# Mutations at a nanobody's interface with a DnaA N-terminal domain-containing protein

Target, a bacterial DnaA N-terminal domain-containing protein: MSESITLNLPYDLADSEWAKVTAVYESMGDWVPGQAVACWFGPLDSSNFVAASVEPSGLLLEGNVDPLLFRGWVTKLCAKLTLALGREVYDAEV

Starting nanobody, numbered sequentially: EVQLVESGGGLVQPGGSLTLSCAASGFTSIPPYMAWYRQAPGKKRELVAGIHVTGRINYADSVKGRFTISRDNAKNSVYLQMNSLRAEDTAVYYCAASEWDPVASRPYFYWGQGTLVTVSS

Predicted structure:
Amino acid sequence: MSESITLNLPYDLADSEWAKVTAVYESMGDWVPGQAVACWFGPLDSSNFVAASVEPSGLLLEGNVDPLLFRGWVTKLCAKLTLALGREVYDAEV
Amino acid sequence: EVQLVESGGGLVQPGGSLTLSCAASGFTSIPPYMAWYRQAPGKKRELVAGIHVTGRINYADSVKGRFTISRDNAKNSVYLQMNSLRAEDTAVYYCAASEWDPVASRPYFYWGQGTLVTVSS
Repeated sequence: MSESITLNLPYDLADSEWAKVTAVYESMGDWVPGQAVACWFGPLDSSNFVAASVEPSGLLLEGNVDPLLFRGWVTKLCAKLTLALGREVYDAEV
Repeated sequence: EVQLVESGGGLVQPGGSLTLSCAASGFTSIPPYMAWYRQAPGKKRELVAGIHVTGRINYADSVKGRFTISRDNAKNSVYLQMNSLRAEDTAVYYCAASEWDPVASRPYFYWGQGTLVTVSS
């Protein structure tokens, strides 16, 4: 049921880099503004959601969503972050 | 102002047990990720256990079956129950948490000051 992946994004990016990340987050579609967590499709505890949090191992994406939707959505996120940051963003465990 | 305050560290004999507590304050909501890390002398800080707001838990292989992480959202606290302690568990244990700031529209990651655990006979 729950899906997760960790991306190779450091948790200590500069403010200007976080601004680019946040712009990508808002561009993904189904962004849920004003929440206490970065999330898409619905707030936490909804029937479907994806949430992002930072940790020392990378950017954790967790979701209660269809596995194929999650995989496609993460692929799109990685591509957008790569372009926005000018650095390769991918699954940290590949 | 966000604060993470660890407590419960101390000196314990091998095979003993200890419970660490971390009280979180200053967060506007429940942090999506809380964790315990540790740093032994001369080593890098390493993950011990993490607990996500979704209920997902992960442990370092070296502590699986001996340590249990839990959180109490009503008290805004996270705990680490450490059983069957060994000398190699000696370290400073740090509480950690992540937060999304909806006003600044960015994430932050916070560390506590640490609590020392010494396992020695």

All structures and outcomes were computational predictions, and none was confirmed by experiment.

## CDR3 and its supporting loops

The first variant combined Y108M and F109L in the binder's CDR3. Tyr108 had grazed target Val54, while Phe109 had rested against target Tyr11, Val54, Glu55 and Pro56. The pair was predicted to destabilize binding severely. No reliable pose emerged, and the starting design remained the running best.

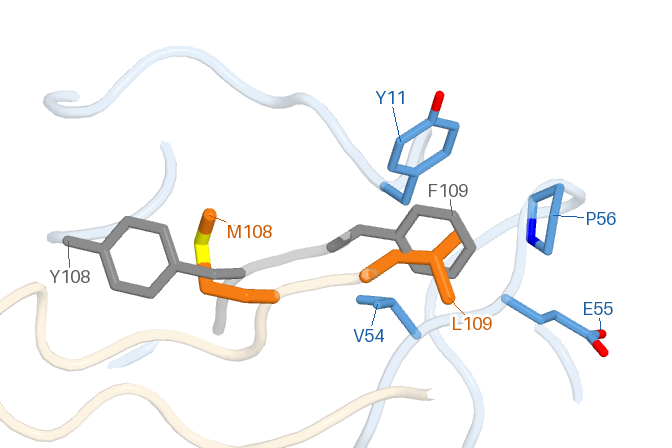
F109L and Y108M near target Tyr11, Val54, Glu55 and Pro56, with old side chains gray, new ones orange and target residues blue. Dashes in these pictures mark polar contacts in a single prediction; the discussion ignores those that don't recur across predictions.

F109G alone removed the same ring from that patch. The binder ended up binding far worse in the model and could not be placed with confidence. Glycine has no side chain, so the loss suggested that this position needed some nonpolar bulk.

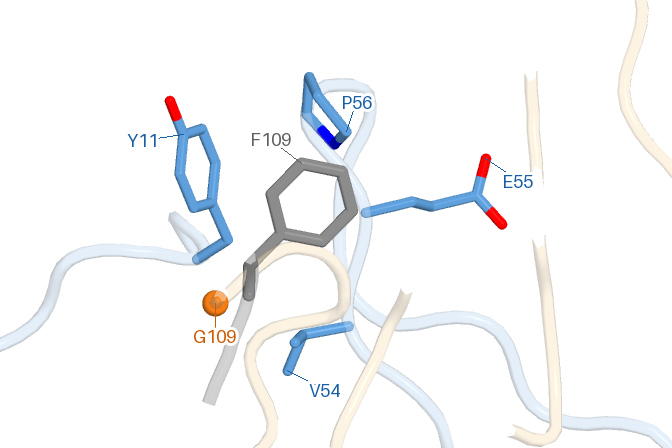
F109G, overlaid on the earlier pose, near target Tyr11, Val54, Glu55 and Pro56.

H52I, W100Y and R106Y came together. In CDR2, His52 had touched target Leu60 and hydrogen-bonded to Glu62. Trp100 had contacted target Tyr25, Trp31 and Ala36 to Ala38, while Arg106 had formed a salt bridge with target Asp15 and leaned on Trp18. Predicted affinity was far below that of the running best. The pose was uncertain, and no single mutation could be blamed.

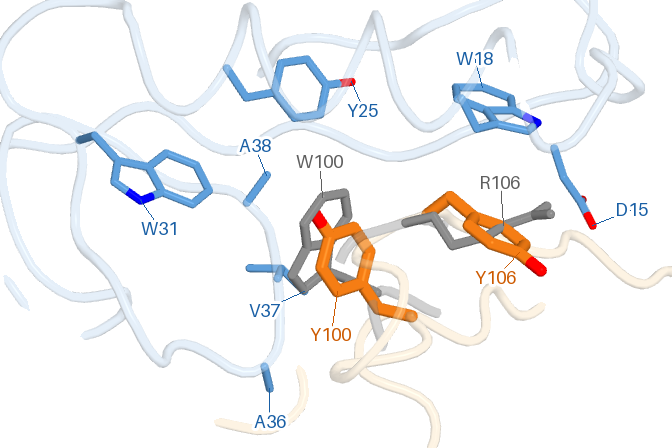
W100Y and R106Y near target Asp15, Trp18, Tyr25 and Trp31.

P107L replaced a CDR3 proline that lay against target Trp18 and Val54. With this mutation, binding was expected to be far poorer. No dependable complex was obtained; proline's compact, rigid ring may have shaped the loop to fit this surface.

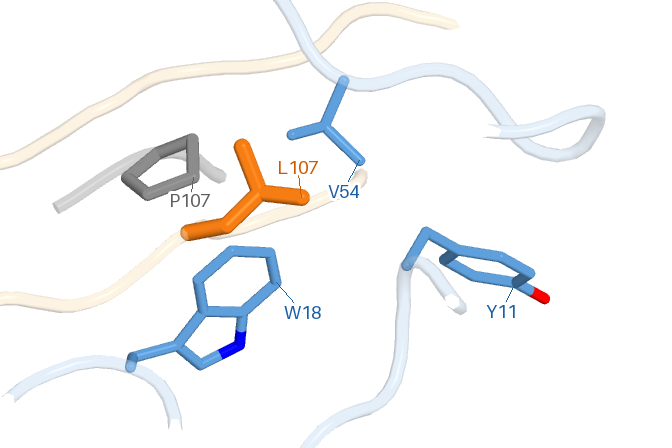
P107L near target Tyr11, Trp18 and Val54.

Y33Q and Y108Q replaced CDR1 Tyr33, which met target Glu55, and the lightly engaged Tyr108. The computed verdict was strongly destabilizing for binding. Without a trustworthy pose, the cause remained unclear.

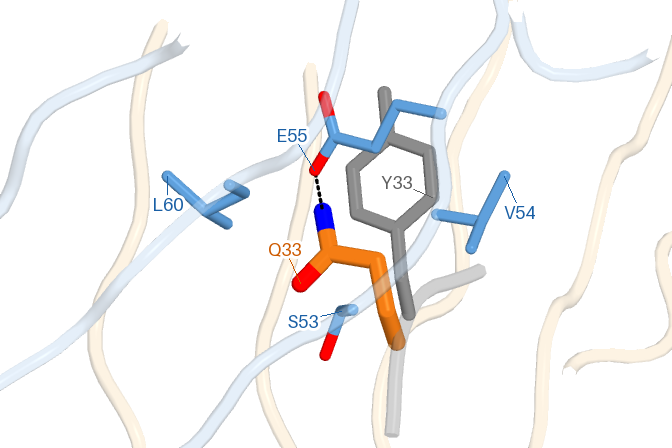
Y33Q near target Ser53, Val54, Glu55 and Leu60.

H52A, R106Y and P107F altered the binder residues facing target Leu60 and Glu62, Asp15 and Trp18, and Trp18 and Val54, respectively. Modelled binding ended up far worse, with no settled pose. Losing the proline might have sufficed, given the P107L result.

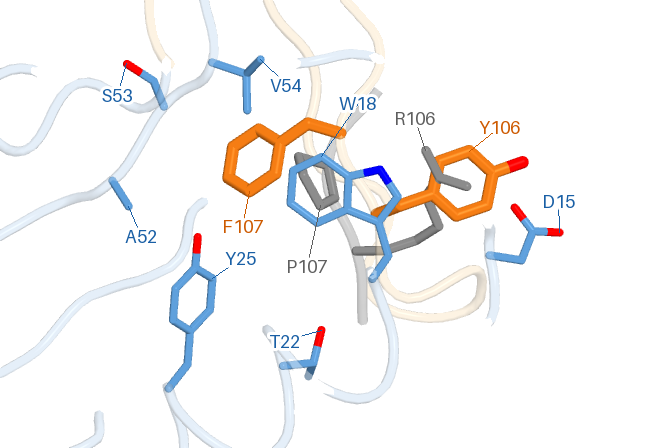
P107F and R106Y near target Asp15, Trp18, Thr22 and Val54.

S98N, R106G and F109Y changed CDR3 Ser98, which brushed target Ser53 and Val54, along with the arginine paired with target Asp15 and the ring beside target Tyr11. Predicted affinity fell far below the running best's. The binder could not be reliably positioned, with the missing salt bridge one possible cause.

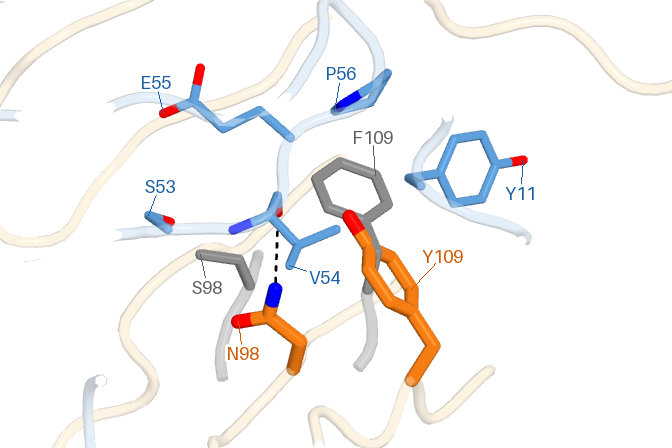
F109Y and S98N near target Tyr11 and Ser53 to Pro56.

R56Q, W100Q and P102H followed. CDR2 Arg56 had skimmed target Ser4, Leu60 and Glu62, Trp100 had lain against target Tyr25 and Trp31, and Pro102 had touched target Gly34. Binding was expected to be much poorer. No credible pose resulted, perhaps because polar glutamine could not replace tryptophan's broad aromatic face.

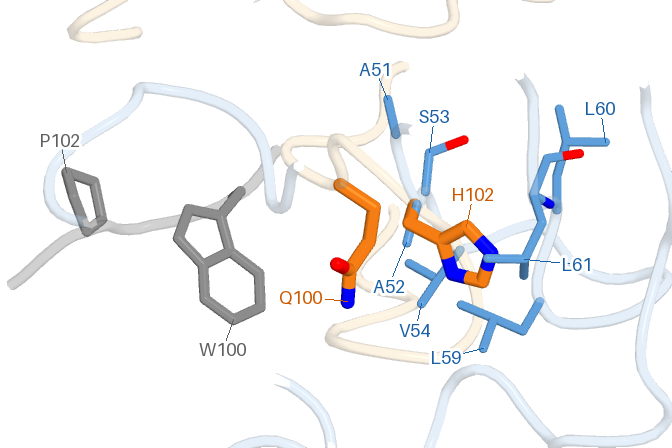
W100Q and P102H, overlaid on the earlier pose, with target Ala51 to Val54 and Leu59 to Leu61.

## Around target Glu55 and Thr22

P32V, Y33F and S105K were also made on the starting design. In CDR1, Pro32 had contacted target Val37 and Tyr33 target Glu55, while CDR3 Ser105 had a backbone hydrogen bond to target Thr22. The set was predicted to stabilize binding greatly and became the running best. Those contacts persisted, Val32 also reached target Ser53, and Lys105 lay against target Thr22 and formed a salt bridge with Glu26. New hydrogen bonds joined binder Arg56 to target Ser4 and binder Ser98 to the backbone of target Val54. The loops may have seated more closely, although no mutation's share was isolated.

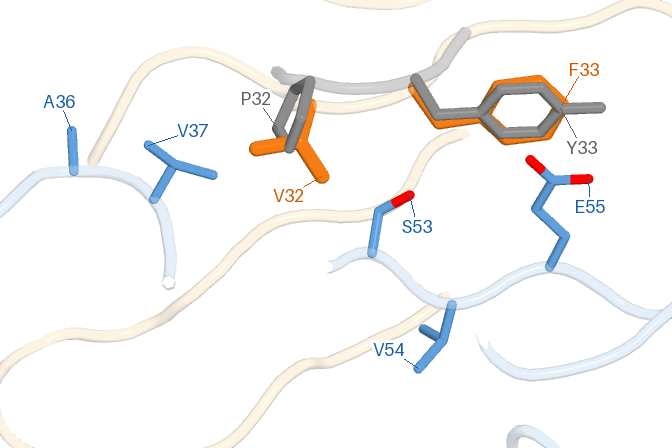
P32V and Y33F near target Val37, Ser53 and Glu55.

I30G and H52R replaced CDR1 Ile30, which scarcely met target Ala36, and His52, which lay on target Leu60 and Glu62. The binder ended up with better predicted binding, and both mutations were carried forward. Gly30 made no stable contact, whereas Arg52 kept the histidine's packing and added a salt bridge to target Glu55. A long, positive side chain plausibly suited this acidic patch, although Val32 lost target Ser53 and Arg56 lost its bond to target Ser4.

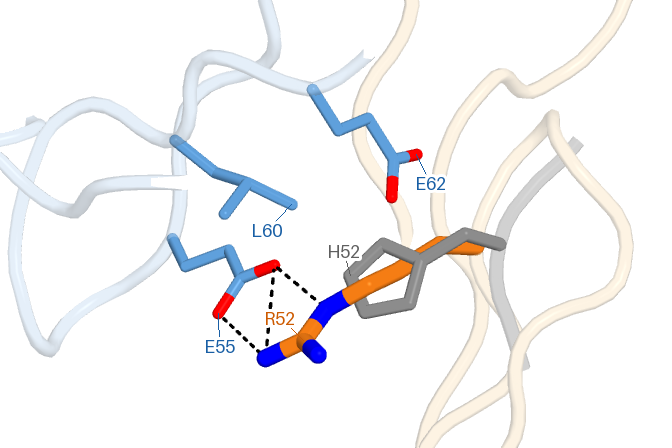
H52R near target Glu55, Leu60 and Glu62.

R52A, T54N and F109Y changed that arginine, the ring on target Tyr11, Val54 and Pro56, and CDR2 Thr54, which touched target Phe49 and hydrogen-bonded to Glu62. Computed affinity was far lower than the running best's. Ala52 only grazed target Glu62, and Asn54 turned to target Leu44 and Asp45, while Tyr109 retained the ring's contacts. The damage therefore probably arose in CDR2, which lost its bonds to both glutamates.

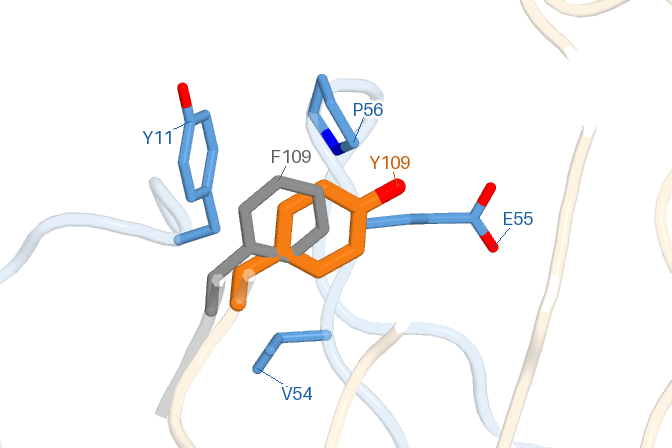
F109Y near target Tyr11, Val54, Glu55 and Pro56.

G30I and F33Y restored two starting residues, where Gly30 had no steady partner and Phe33 rested on target Glu55. With both made, binding was expected to be far poorer. Ile30 found no steady partner either, and Tyr33 added a hydrogen bond to target Glu55. However, binder Ser29, Val53 and Thr54 lost their packing against target Ala36, Leu44 and Phe49, respectively, which may have outweighed the new polar contacts.

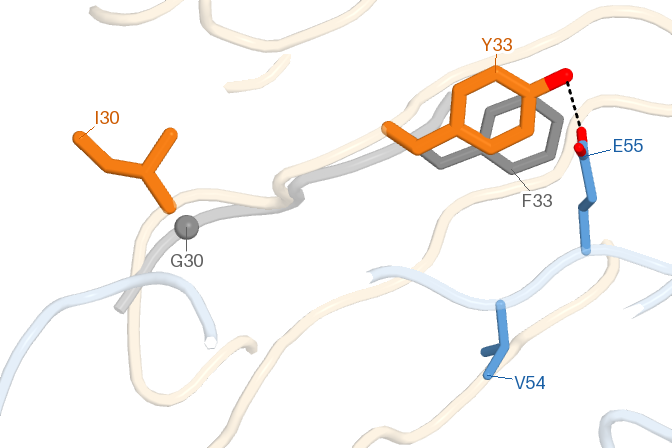
F33Y and G30I near target Val54 and Glu55.

F33Y was then combined with K105V and F109V. Phe33 had faced target Glu55, Lys105 target Thr22 and Glu26, and Phe109 target Tyr11, Val54 and Pro56. The predicted effect on binding was roughly neutral, and the running best was retained. Tyr33 also reached target Pro56, Val105 lost the salt bridge but kept its backbone bond, and Val109 still touched target Tyr11 and Pro56. A smaller nonpolar residue thus seemed tolerable at 109, possibly helped by new hydrogen bonds from framework Tyr37 to target Ser57.

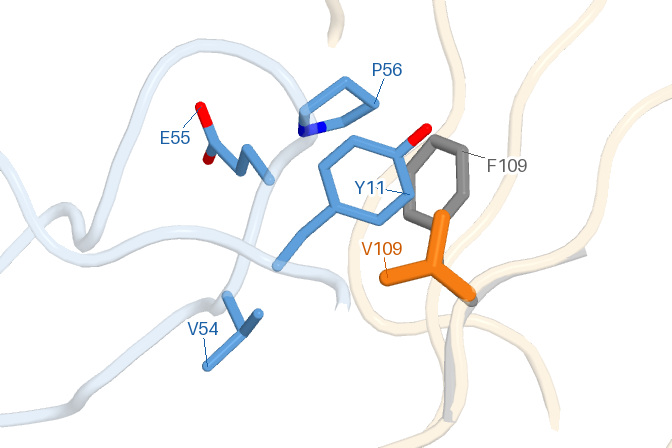
F109V near target Tyr11, Val54, Glu55 and Pro56.

R52Y alone replaced the arginine paired with target Glu55. Predicted affinity was lower than that of the running best. Tyr52 still covered target Leu60 and Glu62 but could not form the salt bridge, and Ser98 and Pro102 in CDR3 also lost contacts. This supported a role for positive charge beyond simple bulk.

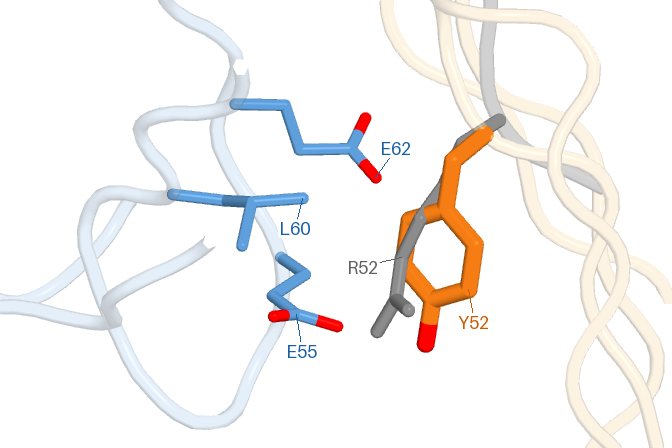
R52Y near target Glu55, Leu60 and Glu62.

S29T, F33S and Y108D altered binder residues that touched target Ala36, Glu55 and, faintly, Val54. Binding was expected to be comparable, and the variant was not kept. Thr29 only brushed target Ala36, and neither Ser33 nor Asp108 held a steady contact. The contacts did not explain why these losses cost so little.

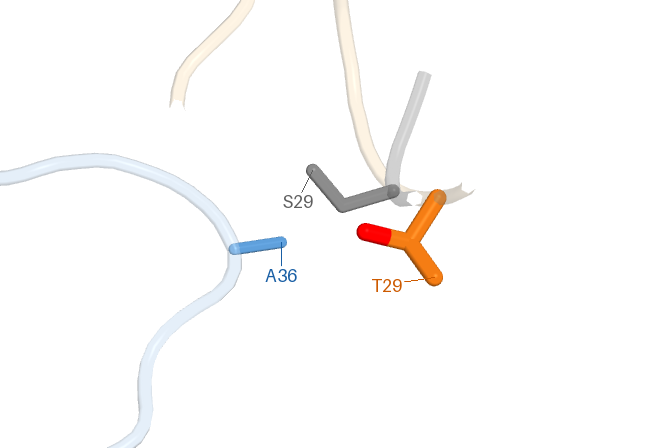
S29T near target Ala36.

## CDR3 against target Thr22 and Tyr11

K105T replaced the lysine that had a backbone bond to target Thr22 and a salt bridge to Glu26. It was predicted to stabilize binding and joined the running best. Thr105 kept only the backbone bond. Elsewhere, Arg56 gained packing on target Glu62 and Pro102 on target Gln35, while Arg52 lost target Glu62 and Phe109 lost target Val54. The salt bridge was apparently dispensable, and the short, branched threonine may have favored a better loop shape.

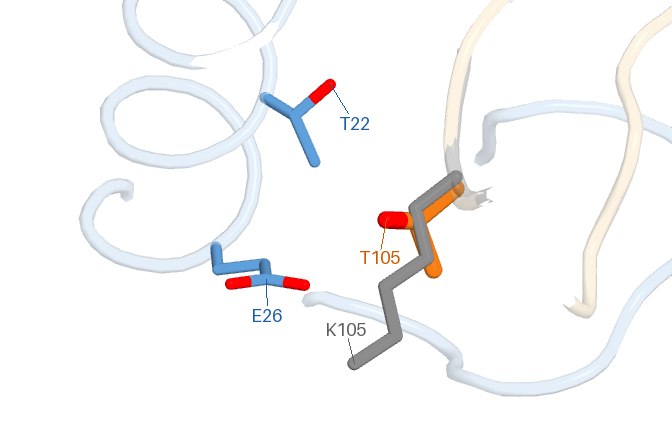
K105T near target Thr22 and Glu26.

W100Q, T105S and F109S changed the binder's tryptophan against target Tyr25 and Trp31, its threonine at target Thr22, and its phenylalanine on target Tyr11 and Pro56. Modelled binding ended up far worse, and no reliable pose remained. Exchanging two aromatic rings for polar groups was the likely cause, since serine at 105 had earlier supported the backbone bond.

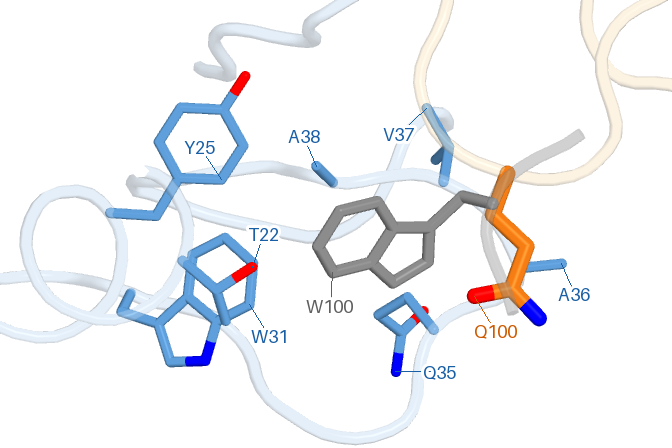
W100Q, overlaid on the earlier pose, near target Tyr25, Trp31 and Gln35 to Ala38.

T105K and F109Y again changed the residues at target Thr22 and at target Tyr11 and Pro56. Computed affinity was lower than the running best's. Lys105 regained the salt bridge to target Glu26, and Tyr109 kept both ring contacts. Undoing K105T could account for the decline, so the tyrosine may have mattered little.

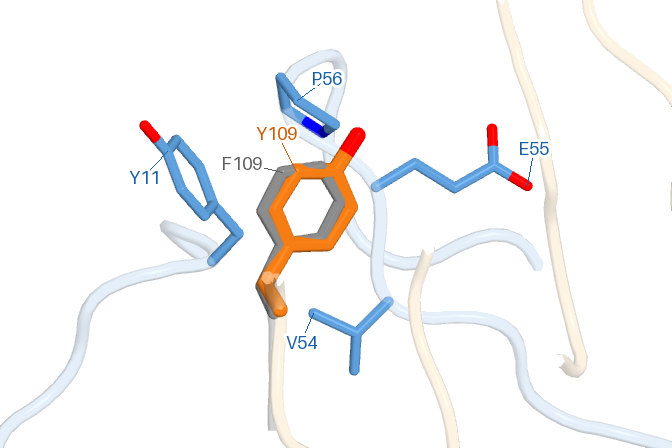
F109Y near target Tyr11, Val54, Glu55 and Pro56.

## The whole interface

The overall best design carried I30G, P32V, Y33F, H52R and S105T. It had a confidently modelled interface and was predicted to bind far better than the start.

Final sequence: EVQLVESGGGLVQPGGSLTLSCAASGFTSGPVFMAWYRQAPGKKRELVAGIRVTGRINYADSVKGRFTISRDNAKNSVYLQMNSLRAEDTAVYYCAASEWDPVATRPYFYWGQGTLVTVSS

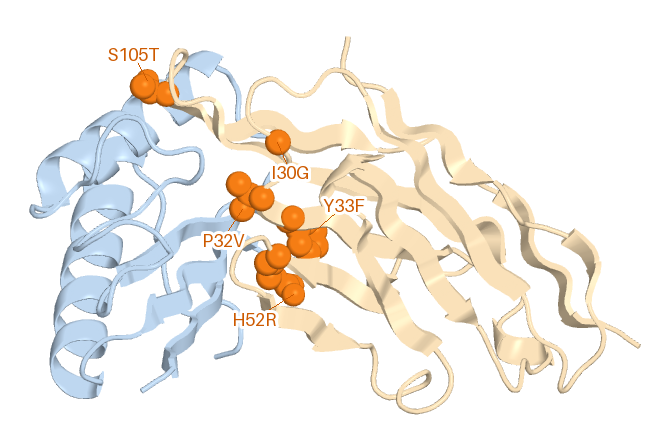
The final complex, with the target pale blue, the binder pale orange and side chains that differ from the start as orange spheres.

The predictions favored a largely nonpolar CDR3 core: Trp100 against target Tyr25, Trp31 and Ala36 to Ala38, Pro107 against target Trp18 and Val54, and a hydrophobic residue at 109 against target Tyr11 and Pro56. Arg106 paired with target Asp15 beside this core, although it and Trp100 were only ever mutated alongside other residues.

Around the core, they favored a positive arginine at 52 facing target Glu55, and threonine over lysine at 105. With less direct support, they also favored Thr54 bonding to target Glu62, and Gly30, Val32 and Phe33 in CDR1. They disfavored replacing Pro107, removing the side chain at 109, and combinations that gave up Trp100 or Arg106. An added salt bridge or hydrogen bond did not by itself ensure better predicted binding.